# Editing a minibinder against a MarR family regulator

The target is a DNA-binding MarR family transcriptional regulator from Actinomycetes.

Target sequence: MTQWLDEDEMAAWLPLIRIVHALPQELDRKLREEVGIPHNYYGMLATLSSQPDRTLTMGDLARLTASSPSRLSHAITALEQRGWVARRQCGEDKRRQFVTLTDDGLAMLEEVAPSHVAHVRQLVFDRLTPEQVRQLAAIGSAIVGNAELGEA

Starting binder sequence: ESAEEWVSRIERKLAESGASDREKAFRMLFGWMYLYPALGISAEEAKERLRRFADTLKDPKYAEMLREAVR

Predicted complex (target, then binder):
């Protein structure tokens, strides 16, 4: 027997789904306007910057950014054309490539970071009370603790 | 290598690097926003790690930038 969502669950579900669809689109729109890339490309660059040599294998970068290999390869090609990353092959296996954030890529990240954080605050956190922020953290953690969602 | 071991290695290598305190601070902030969550490091643990990393910086402007981010 199907357990349909009740009224309270539905009232929570609808705004959640709207956030899931609308929030990435708003982040993408502003970042494309400012620096010509979507938010997921920005996240790939930020992830690289956190490494000591600003370098990861393509495999590790794909895992950390929840990207398919083909989507990541496409993104890295575009970022390389911008001069923000550089690739090098690890041995003779083309699938074992290193990607390094360039100095220009790091400078772009540093330039944009304050505006990007302000945008995240405007979209989400400035609208919430401190209690609501704590509740959101607890709710998000509970949902993402599902291994299938936390690994996507 | 566990997530905690990985981030400890990153933190140590960055602290020991020749990067400026400004660069170190920004790279730790990017890790705070993008790396630690991807590795499943709790917000509480990540906050403590950033505070400890701030103590390794010599320029108080950038040490405070990290502390403010995790207040």
């Amino acid at each position: 027997m199907t357990q349909w969502l009740d009224e309270d669950e539905m009232a929570a579900w609808l705004p959640l789904i709207r956030i899931v669809h609308a929030l990435p689109q708003e982040l993408d729109r502003k970042l494309r306007e400012e620096v010509g890339i979507p938010h997921n490309y920005y996240g790939m660059l930020a992830t690289l910057s956190s490494q000591p040599d600003r370098t990861l294998t393509m495999g590790d970068l794909a895992r950390l950014t929840a990207s398919s290999p083909s989507r990541l390869s496409h993104a890295i090609t575009a970022l390389e054309q911008r001069g923000w990353v550089a690739r090098r092959q690890c041995g003779e296996d083309k699938r074992r490539q290193f990607v390094t954030l360039t100095d220009d890529g790091l400078a772009m990240l540093e330039e944009v970071a304050p505006s990007h954080v302000a945008h995240v605050r405007q979209l989400v956190f400035d609208r919430l009370t401190p209690e609501q922020v704590r509740q959101l953290a607890a709710i998000g953690s509970a949902i993402v603790g599902n291994a299938e969602l936390g690994e996507a | 290598e566990s997530a905690e071991e990985w981030v400890s290695r990153i933190e140590r290598k960055l602290a020991e690097s020749g990067a400026s305190d400004r660069e170190k601070a920004f790279r730790m902030l990017f890790g705070w926003m993008y790396l630690y969550p991807a590795l499943g490091i709790s917000a509480e643990e990540a906050k403590e790690r950033l505070r400890r990393f701030a103590d390794t910086l010599k320029d108080p402007k950038y040490a405070e930038m990290l502390r403010e981010a995790v207040r």

All structures and binding effects described here are computed predictions, not measurements.

## 1. What do Ile10→Ser, Arg22→Asp, Arg27→Tyr and Phe30→Val do to the binder?

Predicted affinity falls sharply, and the binder cannot be placed reliably. In the parent, the best design so far, Ile10 touches the target's Pro52, Arg22 forms a salt bridge with its Glu110, Arg27 hydrogen-bonds to its Ser49 and Gln51 backbone, and Phe30 covers its Ala46, Leu109, Glu110 and Ala113. Any of the four edits could be responsible.

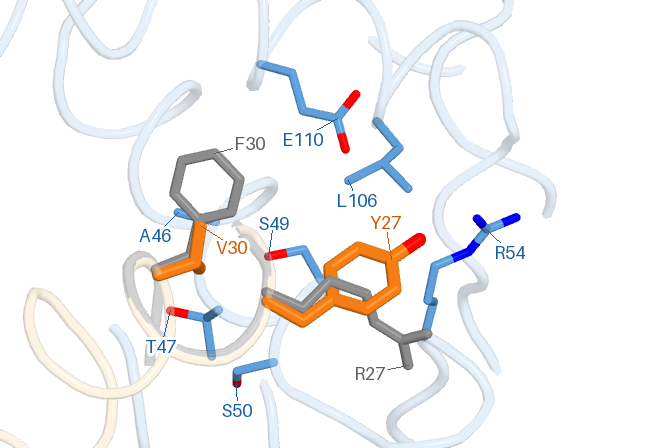
Arg27→Tyr and Phe30→Val are overlaid on the parent's pose near the target's Ala46, Ser49 and Glu110, with old side chains gray, new ones orange and target residues blue. Each close-up shows one of several predicted models, with close polar atoms joined by dashes; the text goes by what most predictions agree on, which may be fewer bonds.

## 2. How does the binder fare with Glu23→Lys and Leu35→Met?

It ranks far lower, with no dependable binding mode. The parent's Glu23 pairs with the target's Arg54 and touches its Leu106, while Leu35 rests against its Ser50 and Leu64. The charge reversal seems the likelier cause, since methionine preserves leucine's hydrophobic character.

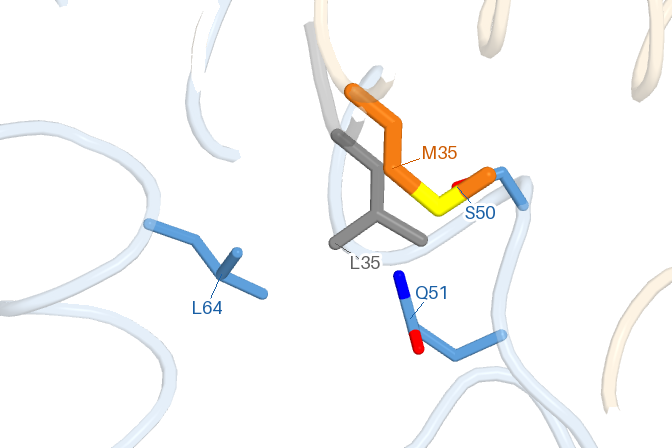
Leu35→Met is shown beside the target's Ser50, Gln51 and Leu64.

## 3. What about Glu23→Lys alone?

Predicted binding is again greatly reduced, and the pose is uncertain. This edit is therefore enough by itself. It replaces the negative partner of the target's Arg54 with a positive charge, probably turning attraction into repulsion.

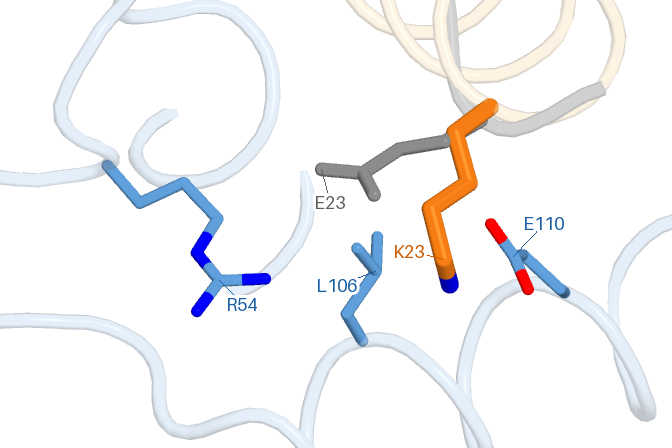
Glu23→Lys is shown with the target's Arg54, Leu106 and Glu110.

## 4. What follows from Glu23→Asp, Arg27→Asn, Met33→His and Leu35→Glu?

This variant is expected to be a much weaker binder and has no reliable pose. Aspartate and asparagine may be too short to reach the target's Ser49–Arg54 stretch, and Glu35 puts a charge where leucine met the target's hydrophobic Leu64. The parent's Met33 only grazes the target's Val117. The effects cannot be separated.

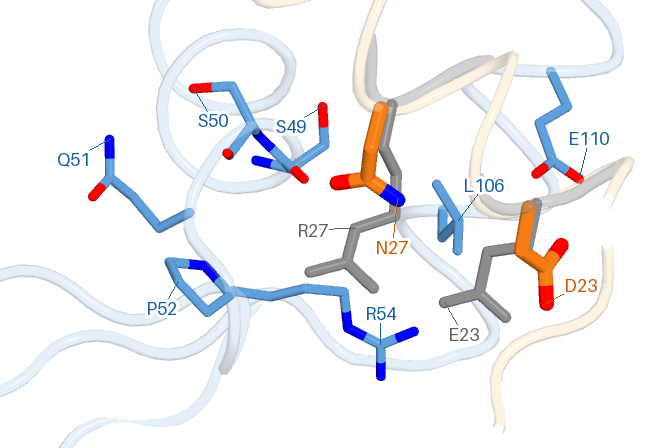
Arg27→Asn and Glu23→Asp are overlaid on the parent's pose near the target's Ser49, Gln51 and Arg54.

## 5. Where do Arg27→Tyr and Ala38→Asn leave the design?

It ranks far below the parent, and its position on the target is unclear. Tyrosine cannot reproduce arginine's several hydrogen-bond donors, which suit backbone oxygens in the target's loop. Asparagine also brings a polar group to where Ala38 meets the target's Leu64, so either edit may matter.

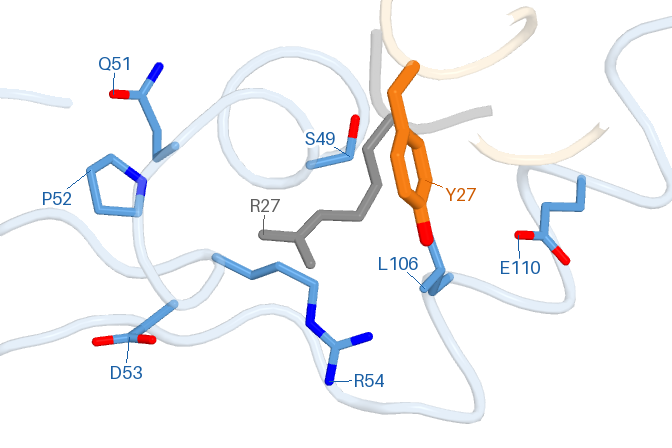
Arg27→Tyr is shown beside the target's Ser49, Gln51 and Pro52.

## 6. What does Glu23→Thr change?

Predicted affinity falls. Thr23 hydrogen-bonds to the target's Glu110 but gives up the Arg54 salt bridge and the Leu106 contact, and the binder's Tyr34 loses its bond to the target's His39. The drop is smaller than with lysine, plausibly because a neutral side chain does not repel Arg54.

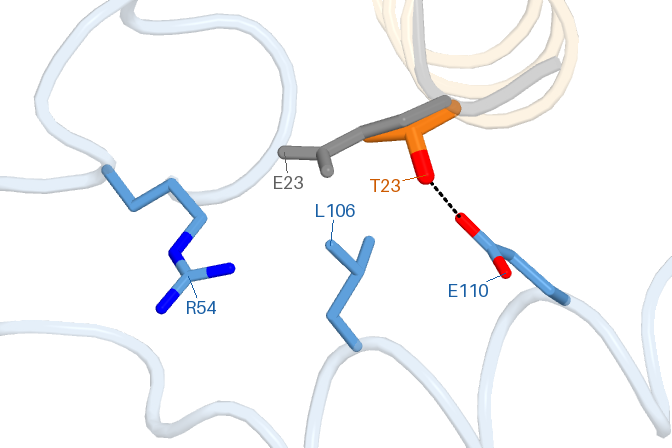
Glu23→Thr is shown with the target's Arg54, Leu106 and Glu110.

## 7. How do Arg27→Leu and Leu39→Ala play out?

Predicted binding is heavily reduced, leaving no trustworthy pose. Leucine's side chain cannot make Arg27's hydrogen bonds to the target backbone, and alanine offers less surface to the target's Leu64 than Leu39 does. Both losses may contribute.

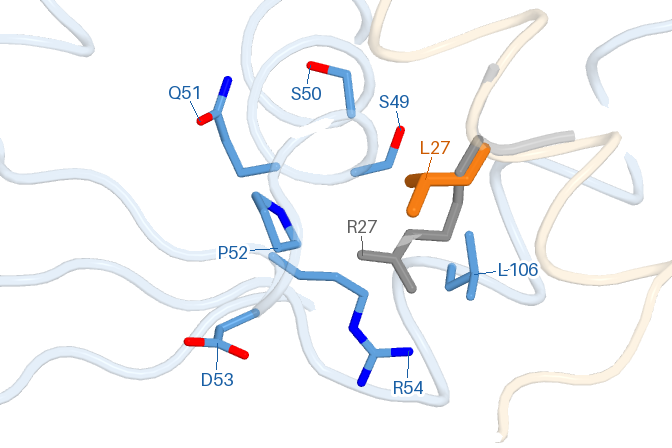
Arg27→Leu is overlaid on the parent's pose near the target's Ser49, Gln51 and Arg54.

## 8. What is the effect of Phe30→Met?

Predicted binding is improved, and this variant becomes the parent. Of the ring's four target contacts, Met30 keeps only Ala46, but the binder's Phe26 now reaches the target's Leu106, Leu109 and Ala113. The flexible methionine may let that neighboring ring settle onto the hydrophobic patch. The gain comes even though the binder's Tyr34 loses its bond to the target's His39.

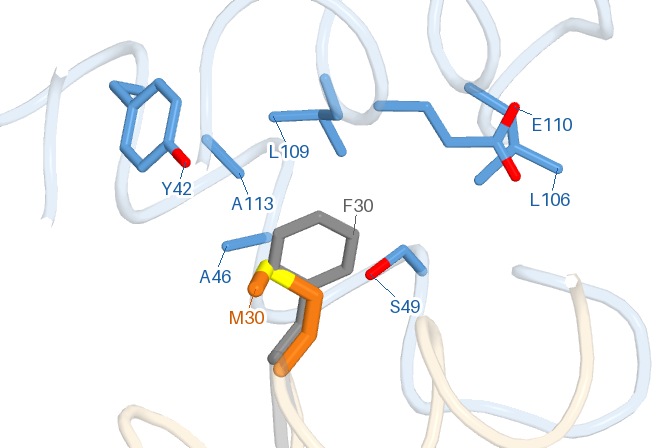
Phe30→Met is shown near the target's Ala46, Leu109 and Ala113.

## 9. What happens with Arg27→Tyr and Tyr34→Met?

The design is far inferior by the score, with no settled pose. The parent's Arg27 bonds to the backbone of the target's Ser49, Gln51 and Pro52, while Tyr34 lies over its Tyr42, Gly43 and Ala46. Losing the bonds, the flat ring or both could explain the drop.

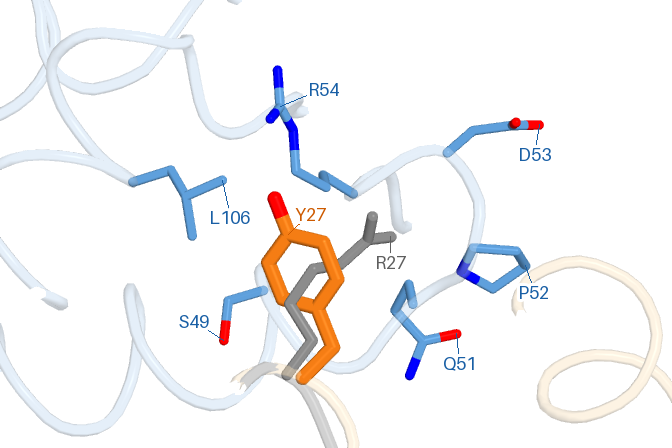
Arg27→Tyr is overlaid on the parent's pose near the target's Ser49, Gln51 and Pro52.

## 10. What comes of Lys13→Leu, Arg22→His, Glu23→Tyr and Leu39→Ala?

Predicted affinity falls steeply, and the complex is poorly defined. The edits remove the charged partners of the target's Glu110 and Arg54 and alter the side chains touching its Pro52 and Leu64. The result fits the earlier sensitivity of Glu23 without isolating it.

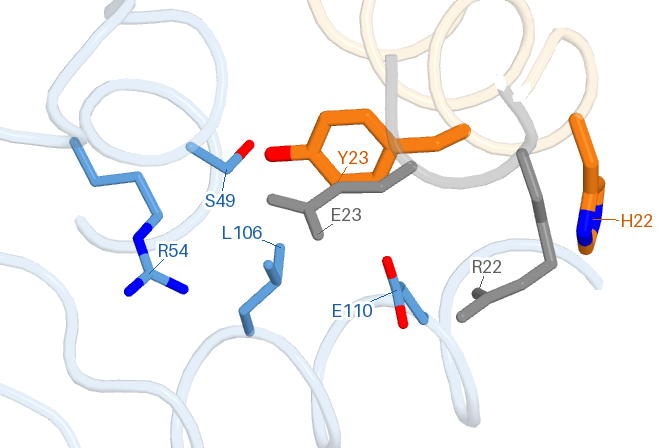
Glu23→Tyr and Arg22→His are shown with the target's Arg54, Leu106 and Glu110.

## 11. How do Ile10→Leu, Arg22→Met, Tyr34→Trp and Ala38→Val compare with the parent?

Together they rank lower. Leu10 and Val38 keep their contacts, and Trp34 adds the target's His39, but Met22 loses the salt bridge to its Glu110. The binder's Met30, Leu35 and Leu39 also lose touch with the target's Ala46, Ser50 and Leu64, respectively. The bulkier residues at 34 and 38 may prop the helix away.

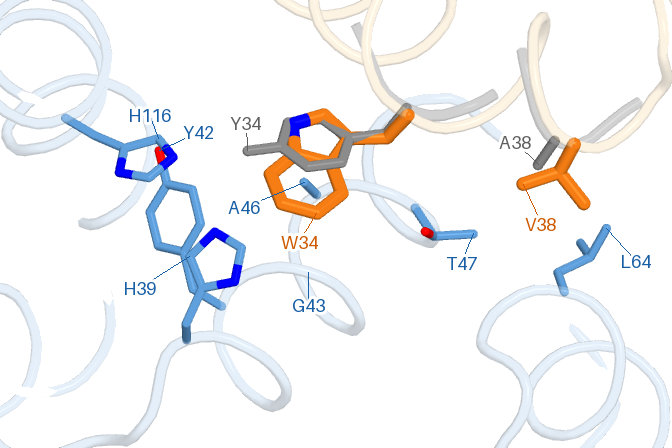
Tyr34→Trp and Ala38→Val are shown near the target's His39, Tyr42, Gly43 and Leu64.

## 12. What do Leu14→Ile and Arg22→Gln bring?

The variant is expected to be a stronger binder, and both edits are carried forward. Leu14 had no consistent target contact, whereas Ile14, on the binder's first helix, meets the target's Pro52. Gln22 gives up the salt bridge to the target's Glu110, so that pairing appears dispensable here. The new hydrophobic contact may explain the gain, though neither edit is tested alone.

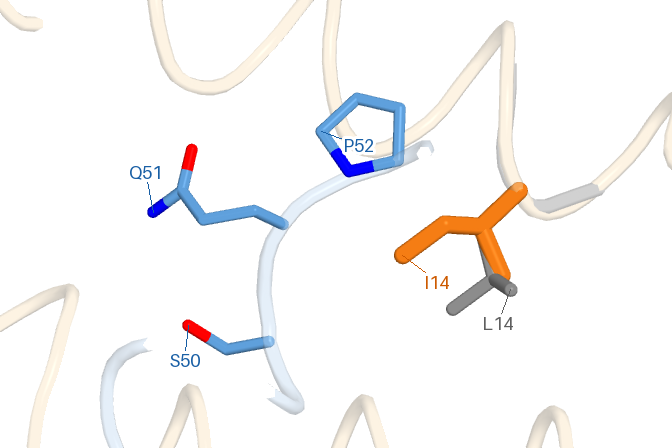
Leu14→Ile is shown beside the target's Ser50, Gln51 and Pro52.

## 13. How does the design respond to Met30→Phe and Leu35→Phe?

Predicted binding is much reduced. Phe30 regains the target's Leu109 and Ala113, and Phe35 trades its Ser50 for its Gln51 and Leu64. The binder's Tyr34 bonds to the target's His39 and His116, but Phe26 loses the target's Leu106 and Leu109, and Met33 its Val117. These mixed changes do not readily explain so large a drop.

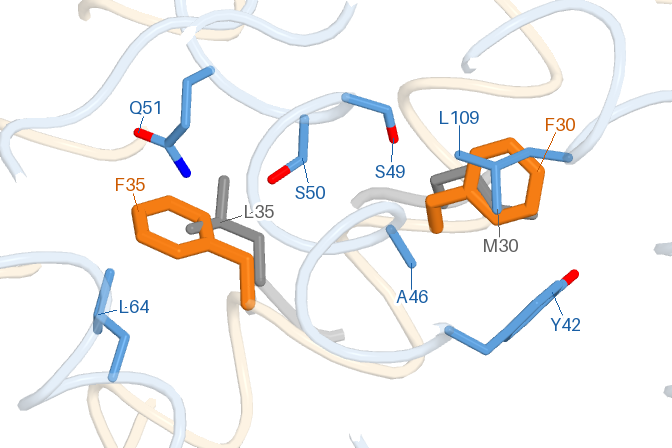
Met30→Phe and Leu35→Phe are shown near the target's Ala46, Gln51, Leu64 and Leu109.

## 14. What results from Gln22→Arg and Ala38→Phe?

Predicted affinity falls, even though Arg22 restores the salt bridge to the target's Glu110 and Tyr34 bonds to its His39 and His116. Phe38 only skims the target's Leu64, which alanine contacted directly, and the binder's Leu35 loses the target's Ser50. A large ring may fit poorly at position 38.

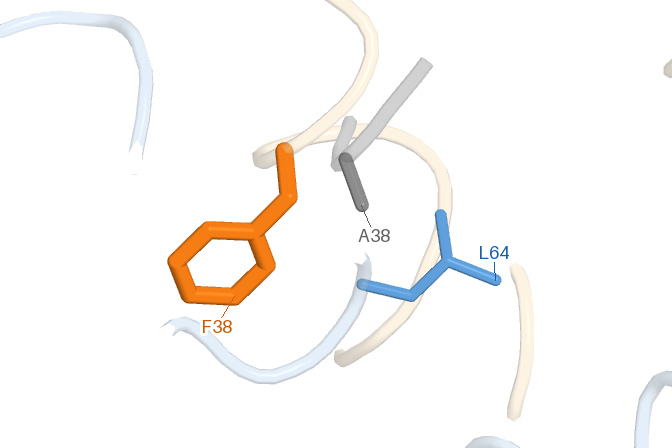
Ala38→Phe is shown next to the target's Leu64.

## 15. What happens with Ile10→Leu, Ile14→Glu, Phe26→Pro and Arg27→Met?

The variant ranks far lower and cannot be positioned with confidence. Proline removes the ring covering the target's Leu106, Leu109 and Ala113 and probably distorts the binder's second helix. Met27 lacks arginine's hydrogen-bond donors, and Glu14 puts a charge where isoleucine met the target's Pro52. No single cause can be picked out.

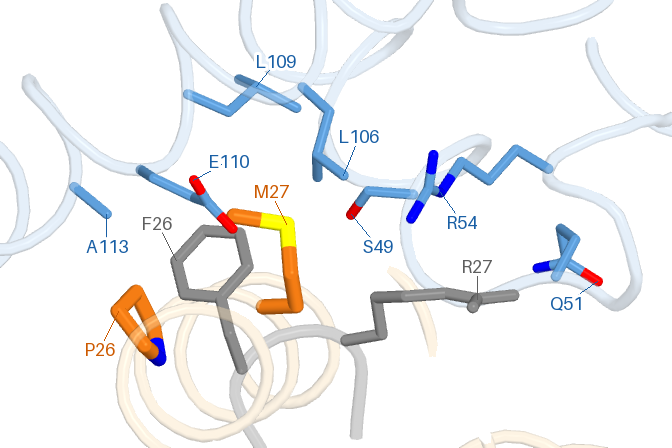
Arg27→Met and Phe26→Pro are shown near the target's Ser49, Gln51, Leu106 and Leu109.

## 16. Where do Ile10→Ala, Gln22→Arg, Met30→Phe and Leu35→Phe lead?

The design is superior by the score, and all four edits are kept. Ala10 still touches the target's Pro52, Arg22 pairs with its Glu110, Phe30 spreads from its Ala46 to Leu109, Glu110 and Ala113, and Phe35 spans its Ser50, Gln51 and Leu64. The binder's Trp6 and Ile14 newly engage the target's Gln51 and Ser50, respectively, while Phe26 loses its hydrophobic partners.

The same two phenylalanines rank far lower in step 13, so Ala10, Arg22 or both make the difference. Perhaps the smaller alanine leaves room for Phe35 and lets the first helix draw closer.

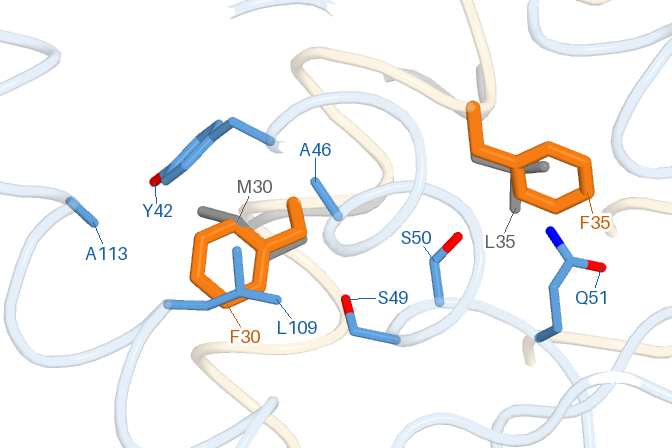
Met30→Phe and Leu35→Phe are shown near the target's Ala46, Ser50, Gln51 and Leu109.

## 17. What do Trp6→Tyr and Trp32→Met do?

Predicted affinity rises, making this the new parent. Tyr6 keeps the hydrogen bond to the target's Gln51 but sheds tryptophan's contacts with its Asp60 and Leu64. Position 32 has no lasting target contact before or after, and the binder's Tyr34 now leans against the target's His39. The contacts do not clearly account for the gain.

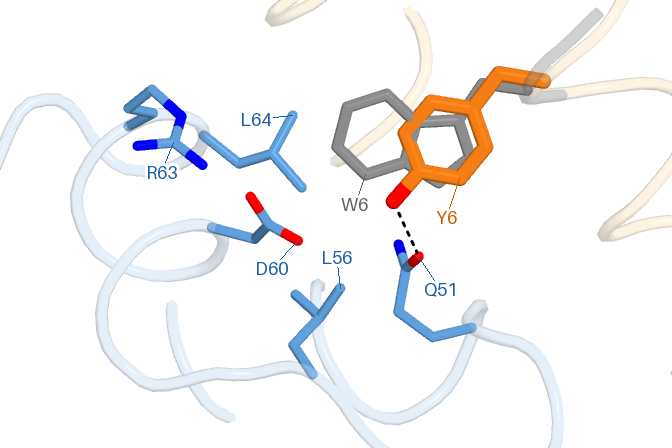
Trp6→Tyr is shown near the target's Gln51, Asp60 and Leu64.

## 18. How do Tyr6→Ser and Arg27→Ala fare?

Predicted binding is greatly reduced. Ser6 no longer reaches the target's Gln51, and Ala27 only brushes its Ser49 and Ser50, losing the backbone bonds and the contacts with its Arg54 and Leu106. Both side chains seem too short to hold the target's loop.

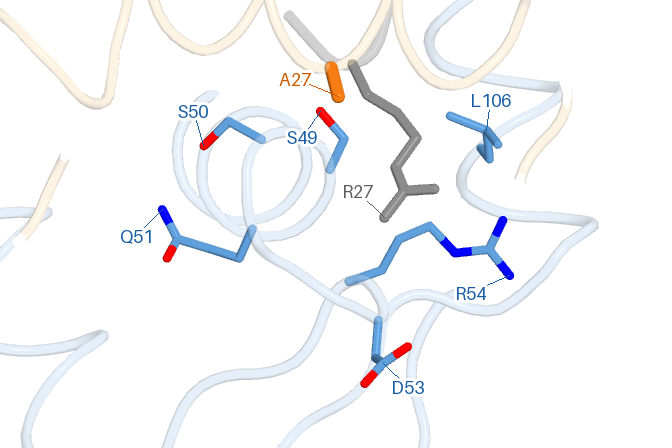
Arg27→Ala is shown beside the target's Ser49, Ser50, Gln51 and Arg54.

## 19. What follows from Arg27→Met, Phe30→Asn, Tyr34→Arg and Leu39→Asn?

The variant is expected to be a far weaker binder, without a credible pose. Beyond removing Arg27's hydrogen bonds, the edits put polar or charged groups where the parent has rings and a leucine against the target's Gly43, Ala46, Leu109 and Leu64. Those nonpolar surfaces probably offer them little in return.

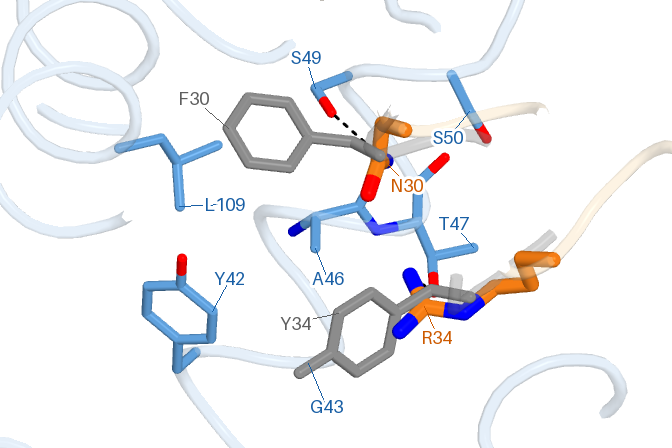
Phe30→Asn and Tyr34→Arg are shown near the target's Tyr42, Gly43, Ala46 and Leu109.

## What does this target want from a binder?

The best design comes from step 17. It ranks far above the start, has a confidently predicted interface, and carries Trp6→Tyr, Ile10→Ala, Leu14→Ile, Trp32→Met and Leu35→Phe.

Final binder sequence: ESAEEYVSRAERKIAESGASDREKAFRMLFGMMYFYPALGISAEEAKERLRRFADTLKDPKYAEMLREAVR

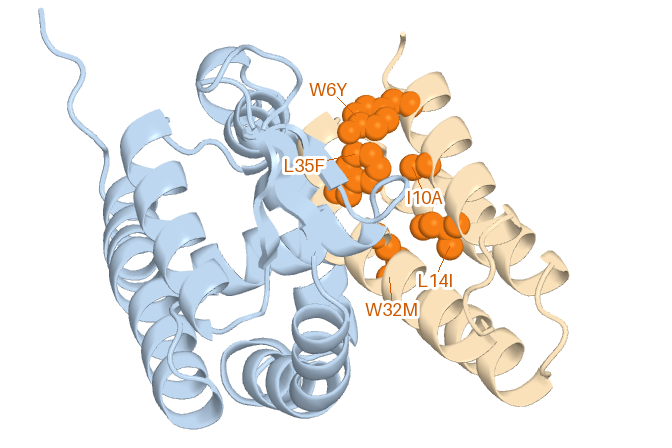
The final complex shows the target in pale blue and the binder in pale orange, with side chains that differ from the start as orange spheres.

The predictions favor two charged anchors on the binder's second helix: Glu23 opposite the target's Arg54, and Arg27 bonding to its Ser49 and Gln51 backbone. Single edits support Glu23. Arg27 is never changed alone, but every variant lacking it ranks far lower. The salt bridge from the binder's Arg22 to the target's Glu110 appears more optional.

They also favor hydrophobic cover from that helix: Phe26 with phenylalanine or methionine at 30 facing the target's Ala46 and Leu106–Ala113 surface, Tyr34 over its Tyr42 and Gly43, and Phe35, a small Ala38 and Leu39 around its Leu64. On the first helix, Tyr6, Ala10, Lys13 and Ile14 line the target's Ser50–Pro52 stretch. Phe35 is favored only with accompanying edits.

The predictions argue against a positive charge at binder position 23 and against replacing Arg27. Less firmly, since these edits come in groups, they disfavor bulk at 38, proline at 26 and polar side chains on the hydrophobic face.